The target is an M28 family peptidase.

Target sequence: MNNSARFATVINCMDGRTQLPIINYMRTKFNVDYVDNITEPGPVKVIAEQSNDFQLRSIQQRVMISQDKHGSKHLALVAHYDCTGNHVEKNKQIEQLRKSLETIRLWGFKGMIVGLWVNENWQVEEITFNR

Starting minibinder sequence: NNDEGATDEQALDLHNAFIREALSSESPPAKAFWRELQRIYARYREGRITPGEMRRELRAAYRRYRAAQ

No binding experiments stand behind what follows; the structures and outcomes are all predictions.

We begin with L23V, S25F and Y41I. In the starting design, our baseline, Leu23 lies against the target's Arg57, Gln60 and Gln61, the Ser25 backbone hydrogen-bonds to that same arginine, and Tyr41 rests on target Leu106. One would expect this variant to bind about as tightly as the baseline. It cannot be placed reliably on the target, so we have no contacts to interpret, and the baseline stays.

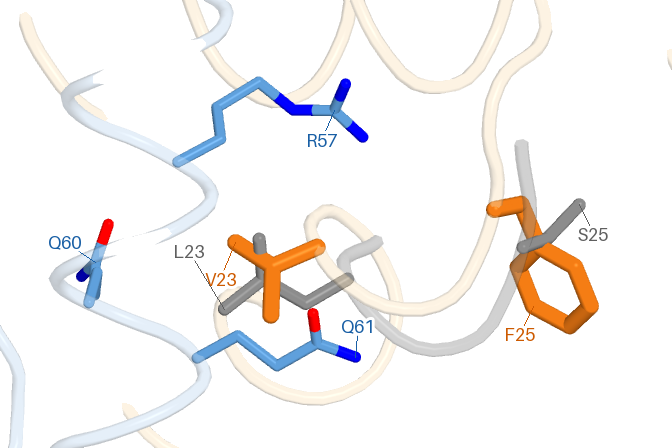
L23V and S25F beside target Arg57, Gln60 and Gln61, with old side chains in gray, new ones in orange and target residues in blue. These views use one predicted model apiece and draw its polar contacts as dashes; the discussion ignores those that don't recur across predictions.

Now take W34N, Q38L and Y41R, in the binder's second helix. Trp34 covers target Asp53, Leu56 and Arg57 and hydrogen-bonds to Gln60. Gln38 only grazes the target, and Tyr41 sits on its Leu106. The predicted effect on binding: strongly favorable. Asn34 keeps just the hydrogen bond, Leu38 settles against target Leu106 and Trp107, and Arg41 still meets Leu106. Elsewhere, binder Ile19, Arg20 and Lys31 gain contacts with target Met64, Asp68 and Arg57 respectively, while binder Ala22 and Leu23 let go of Arg57. Covering a hydrophobic patch with leucine plausibly helps, though we cannot divide the credit. All three substitutions enter the baseline.

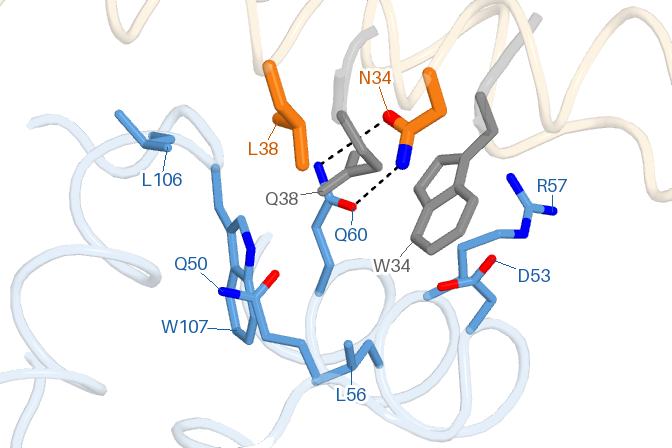
W34N and Q38L among target Asp53, Leu56, Arg57, Gln60, Leu106 and Trp107.

In the first helix we have H15F, A22W and L23T. His15 and Ala22 merely brush target Leu106 and Arg57 respectively, while Leu23 contacts target Gln60 and Gln61. Together, the substitutions greatly weaken predicted binding. No dependable binding geometry emerges. Tryptophan may crowd the interface, or threonine may cover too little of it.

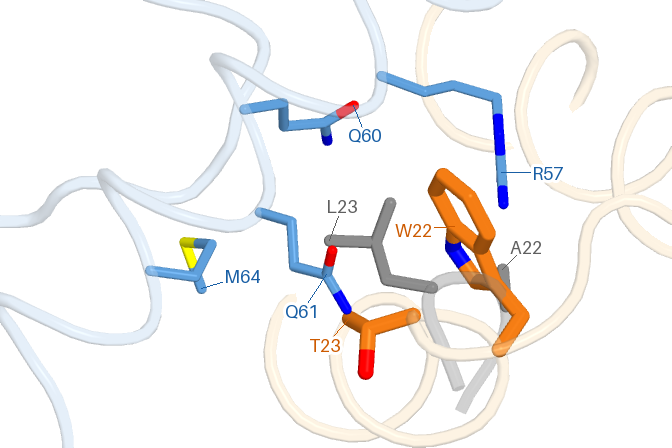
L23T and A22W, overlaid on the baseline pose, near target Arg57, Gln60 and Gln61.

D13G, R20F and K31R change three charged residues. Asp13 and Arg20 form salt bridges with target Lys110 and Asp68, and Lys31 leans on target Arg57. In the prediction, this change seems to hurt badly. The new contacts are uncertain, but neither glycine nor phenylalanine can make a salt bridge, and glycine may also loosen the helix.

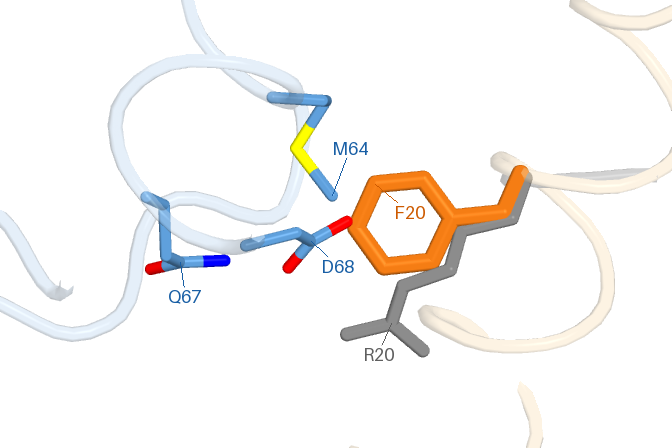
R20F, overlaid on the baseline pose, near target Met64, Gln67 and Asp68.

Next come N16Q, L23Q and K31Y. Asn16 hydrogen-bonds to the backbone of target Gly108, Leu23 meets target Gln60 and Gln61, and Lys31 touches target Arg57. The binder bearing these substitutions is predicted to stick far worse than the baseline. Yet Gln16 keeps the backbone bond, Gln23 hydrogen-bonds to target Gln60, and Tyr31 lies against target Phe54 and Arg57. These contacts do not explain the loss, although burying a polar amide in place of leucine could be costly.

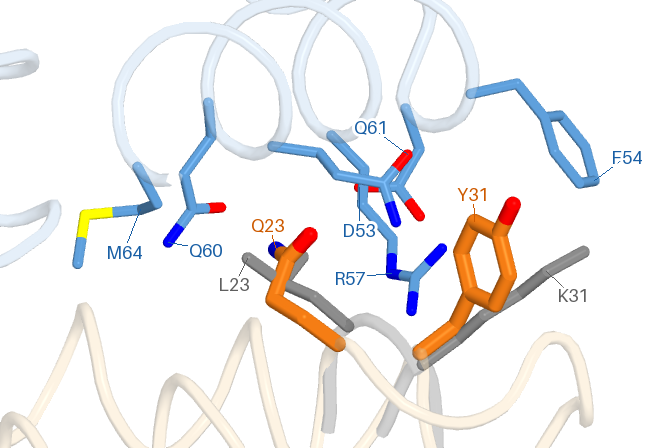
L23Q and K31Y with target Phe54, Arg57, Gln60 and Gln61.

What about L23F alone? The leucine lies against target Gln60 and Gln61, with a backbone hydrogen bond to the latter. One would expect this variant to bind much more weakly than the baseline. Phe23 touches target Arg57 and both glutamines, but the hydrogen bond is gone. Here we can assign the loss to one substitution, and a likely reading is that the rigid ring fits poorly and displaces the backbone.

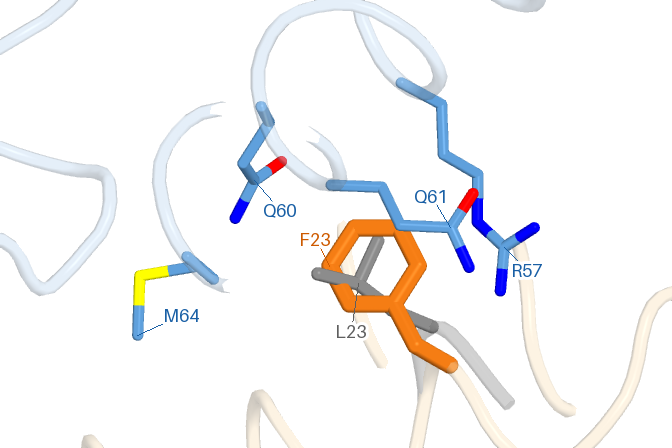
L23F against target Arg57, Gln60, Gln61 and Met64.

Consider A22F, R41A and R45P. Ala22 hardly reaches target Arg57, Arg41 rests on target Leu106, and Arg45 lies against the target's similarly charged Arg105. The computed verdict on binding: strongly unfavorable. There is no trustworthy pose to inspect, but proline may disrupt the second helix, and alanine offers the target much less surface than arginine.

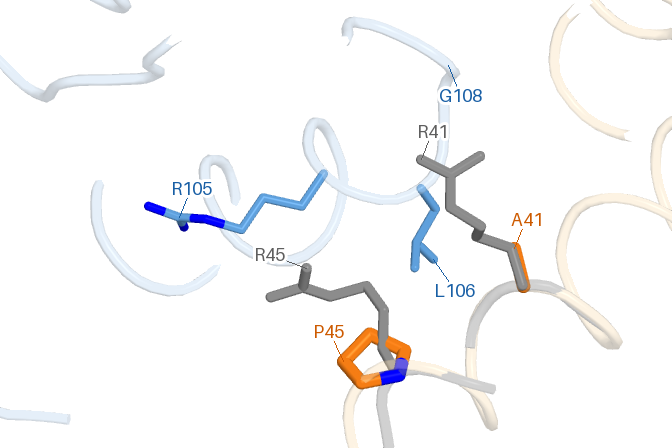
R45P and R41A, overlaid on the baseline pose, near target Arg105 and Leu106.

Another variant combines N16Y, A42T and R45K, where the old residues contact target Gly108, Leu106 and Arg105 respectively. This combination sharply weakens modelled binding, and the binder's placement becomes uncertain. Tyrosine may be too large beside the target's loop, threonine is less comfortable in a helix than alanine, and lysine keeps the positive charge.

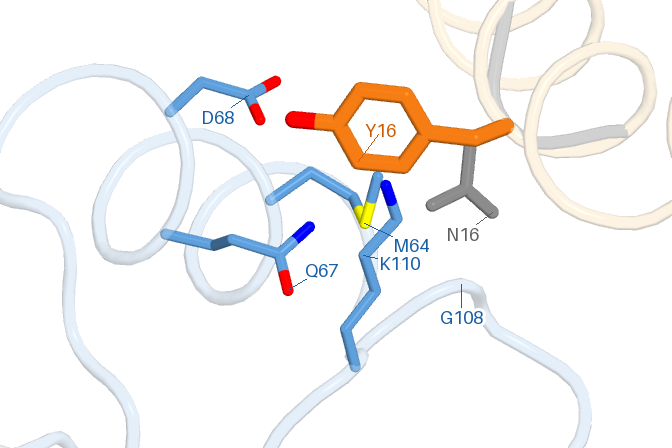
N16Y, overlaid on the baseline pose, near target Met64, Gly108 and Lys110.

N16Y also appears with R20M and L23V. Asn16 bonds to the backbone of target Gly108, Arg20 pairs with target Asp68, and Leu23 covers target Gln60 and Gln61. The change seems to hurt predicted binding severely. Without a reliable complex we can only infer why: methionine cannot form the salt bridge, and valine has less reach than leucine.

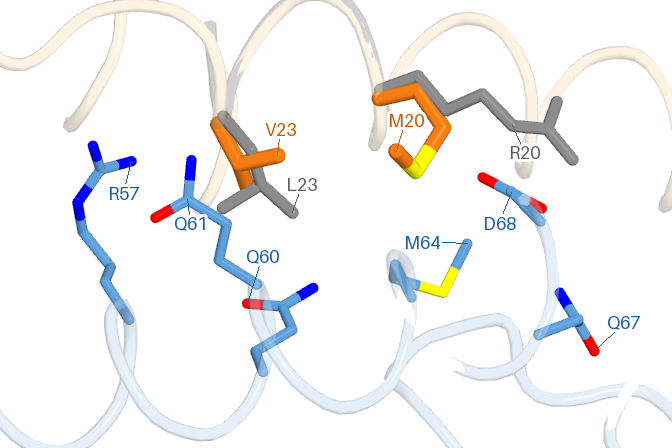
L23V and R20M, overlaid on the baseline pose, near target Gln60, Gln61, Met64 and Asp68.

Turn to I19V, R20E and E26D. Ile19 touches target Met64, while Arg20 and the loop residue Glu26 form salt bridges with target Asp68 and Arg57. This binder is expected to stick much less well than the baseline. Its contacts cannot be read with confidence, but putting a negative charge opposite the target's aspartate is a reasonable suspect.

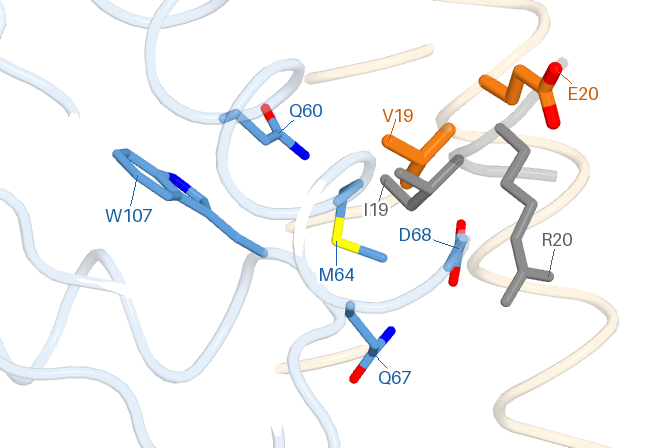
I19V and R20E with target Gln60, Met64, Asp68 and Trp107.

With H15Y, I19L and R41Y, the old residues are His15, skimming target Leu106, Ile19 on target Met64, and Arg41 on target Leu106. One would expect far weaker binding than the baseline's. No clear pose results. Tyrosine is the starting residue at binder position 41, so the loss hints that arginine is useful there, but the accompanying substitutions leave that open.

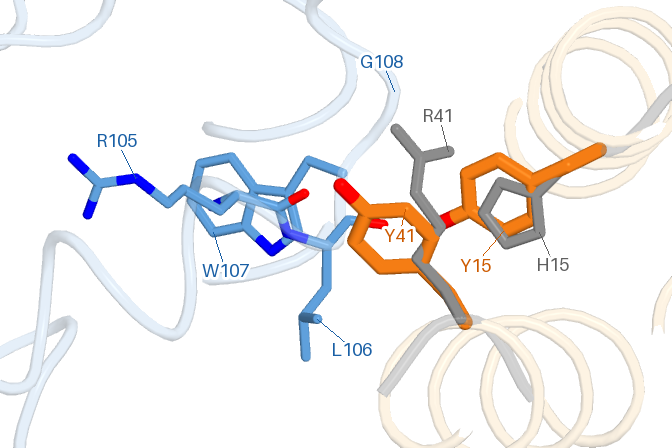
R41Y and H15Y, overlaid on the baseline pose, near target Arg105, Leu106 and Trp107.

Now R41Y joins R20E and K31M. In that order, the old residues meet target Leu106, Asp68 and Arg57. The prediction for binding: very unfavorable. Again the arrangement is unresolved. The binder loses three positive charges and gains a negative one, and repulsion from target Asp68 may contribute.

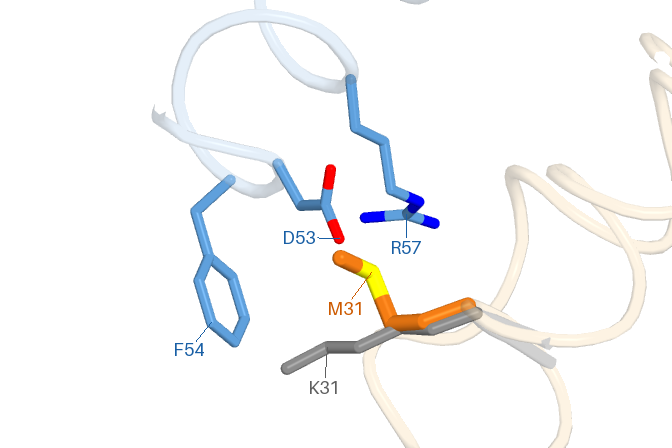
K31M beside target Asp53, Phe54 and Arg57.

R45E is a single substitution in the second helix, where Arg45 lies against target Arg105. R45E improves predicted binding. Glu45 forms a salt bridge with that arginine, so exchanging repulsion for attraction is the likely reason. Binder Arg41 also gains a hydrogen bond to the backbone of target Arg105, and binder Ala22 and Leu23 regain target Arg57, although Asn16 loses its bond to target Gly108. We carry R45E forward.

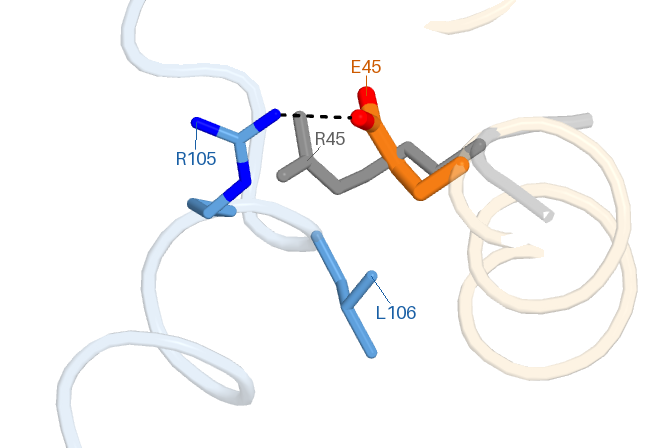
R45E with target Arg105 and Leu106.

On this baseline come N1Q, I19M and N34W. Asn1 has no lasting contact, Ile19 now only grazes target Gln60, Met64 and Trp107, and Asn34 hydrogen-bonds to target Gln60. The change seems to help, by the prediction. Gln1 stays unengaged, Met19 rests on target Gln60, and the restored Trp34 covers target Asp53, Leu56 and Arg57 while keeping the hydrogen bond. Asn16 recovers its bond to target Gly108, though Leu23 and Leu38 lose touch with target Met64 and Trp107 respectively. Broader packing may account for the gain, which suggests that removing tryptophan was not what helped earlier. All three substitutions are kept.

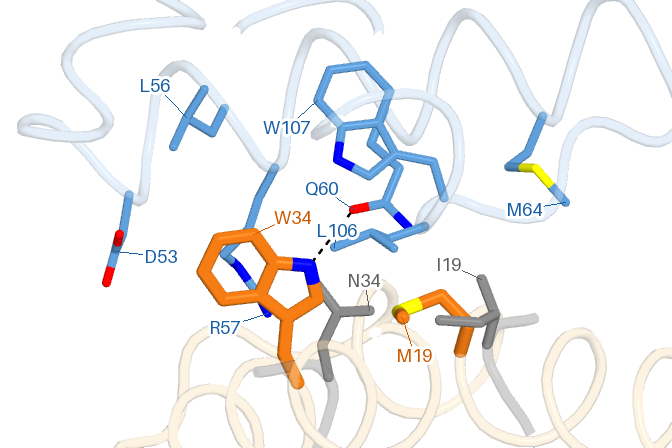
N34W and I19M among target Asp53, Leu56, Arg57, Gln60 and Met64.

Then we have N16Q, E26D and K31V. Asn16 bonds to target Gly108, while Glu26 and Lys31 both engage target Arg57. The binder bearing them is predicted to stick about as well as the baseline. Each new residue preserves its predecessor's interaction, which probably explains the tie. Binder Arg20 gains contact with target Met64, while Arg41 loses its bond to target Arg105 and Glu45 leaves target Leu106. The baseline stays.

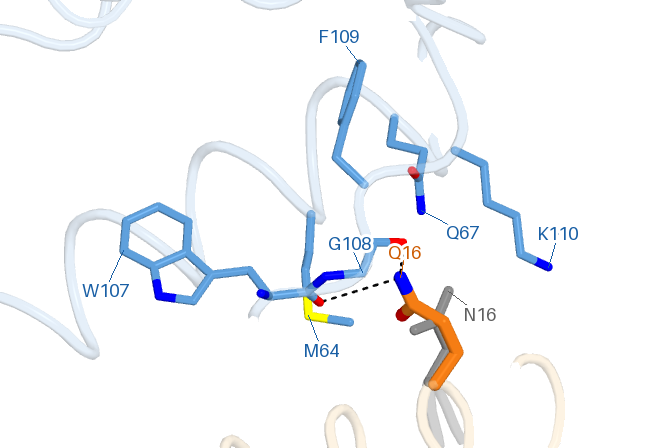
N16Q near target Trp107, Gly108, Phe109 and Lys110.

H15F replaces a first-helix histidine that just brushes target Leu106. One would expect this variant to bind about as tightly as the baseline. Phe15 lies against target Leu106 and Gly108, but perhaps these contacts are too peripheral to add much. The substitution is not kept.

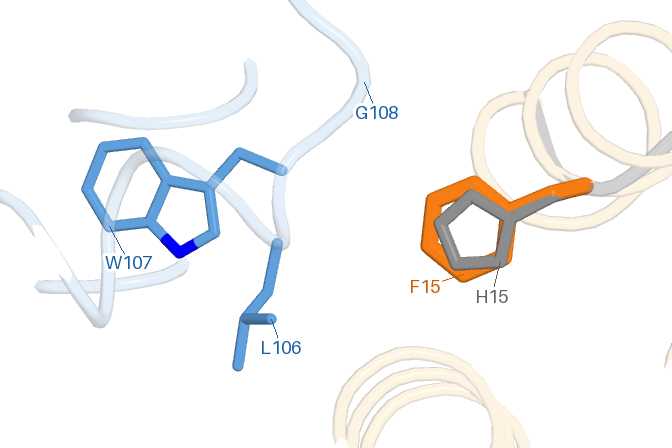
H15F beside target Leu106, Trp107 and Gly108.

The best design overall therefore carries N1Q, I19M, Q38L, Y41R and R45E, with Trp34 as it began. It has a confidently modelled interface and is predicted to bind far better than the start.

Its sequence: QNDEGATDEQALDLHNAFMREALSSESPPAKAFWRELLRIRARYEEGRITPGEMRRELRAAYRRYRAAQ

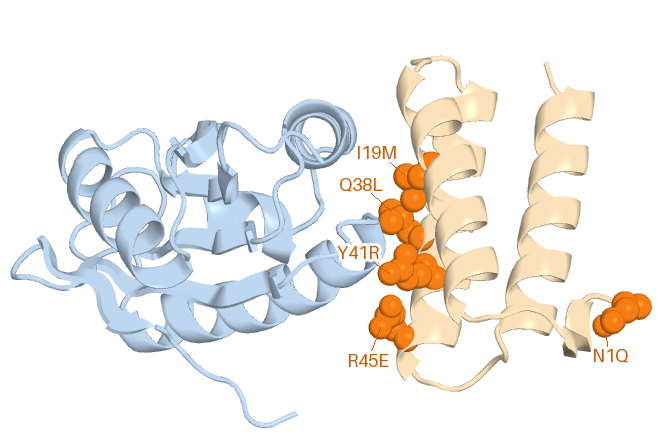
The whole final complex, with the target pale blue, the binder pale orange and side chains that differ from the start as orange spheres.

So what does this target want? The predictions favor covering two patches. Around target Arg57 and Gln60, the best binder uses Leu23, Trp34 and Met19, with the leucine best supported by a single substitution. Around target Leu106, it uses hydrophobic Leu38, small Ala42 and the long side chain of Arg41. An amide at binder position 16 suits the backbone of target Gly108.

They also favor complementary charges: acids at binder positions 13 and 26 for target Lys110 and Arg57, and arginines at 20 and 35 for target Asp68 and Asp53. Glutamate at binder position 45 is preferred to arginine near target Arg105, although in the final model it rests on target Leu106, so relieving repulsion may matter more than a lasting salt bridge.

They disfavor phenylalanine at binder position 23 and, less certainly because those substitutions came in groups, losing binder Arg20 or Arg41 or putting glycine or proline into the helices.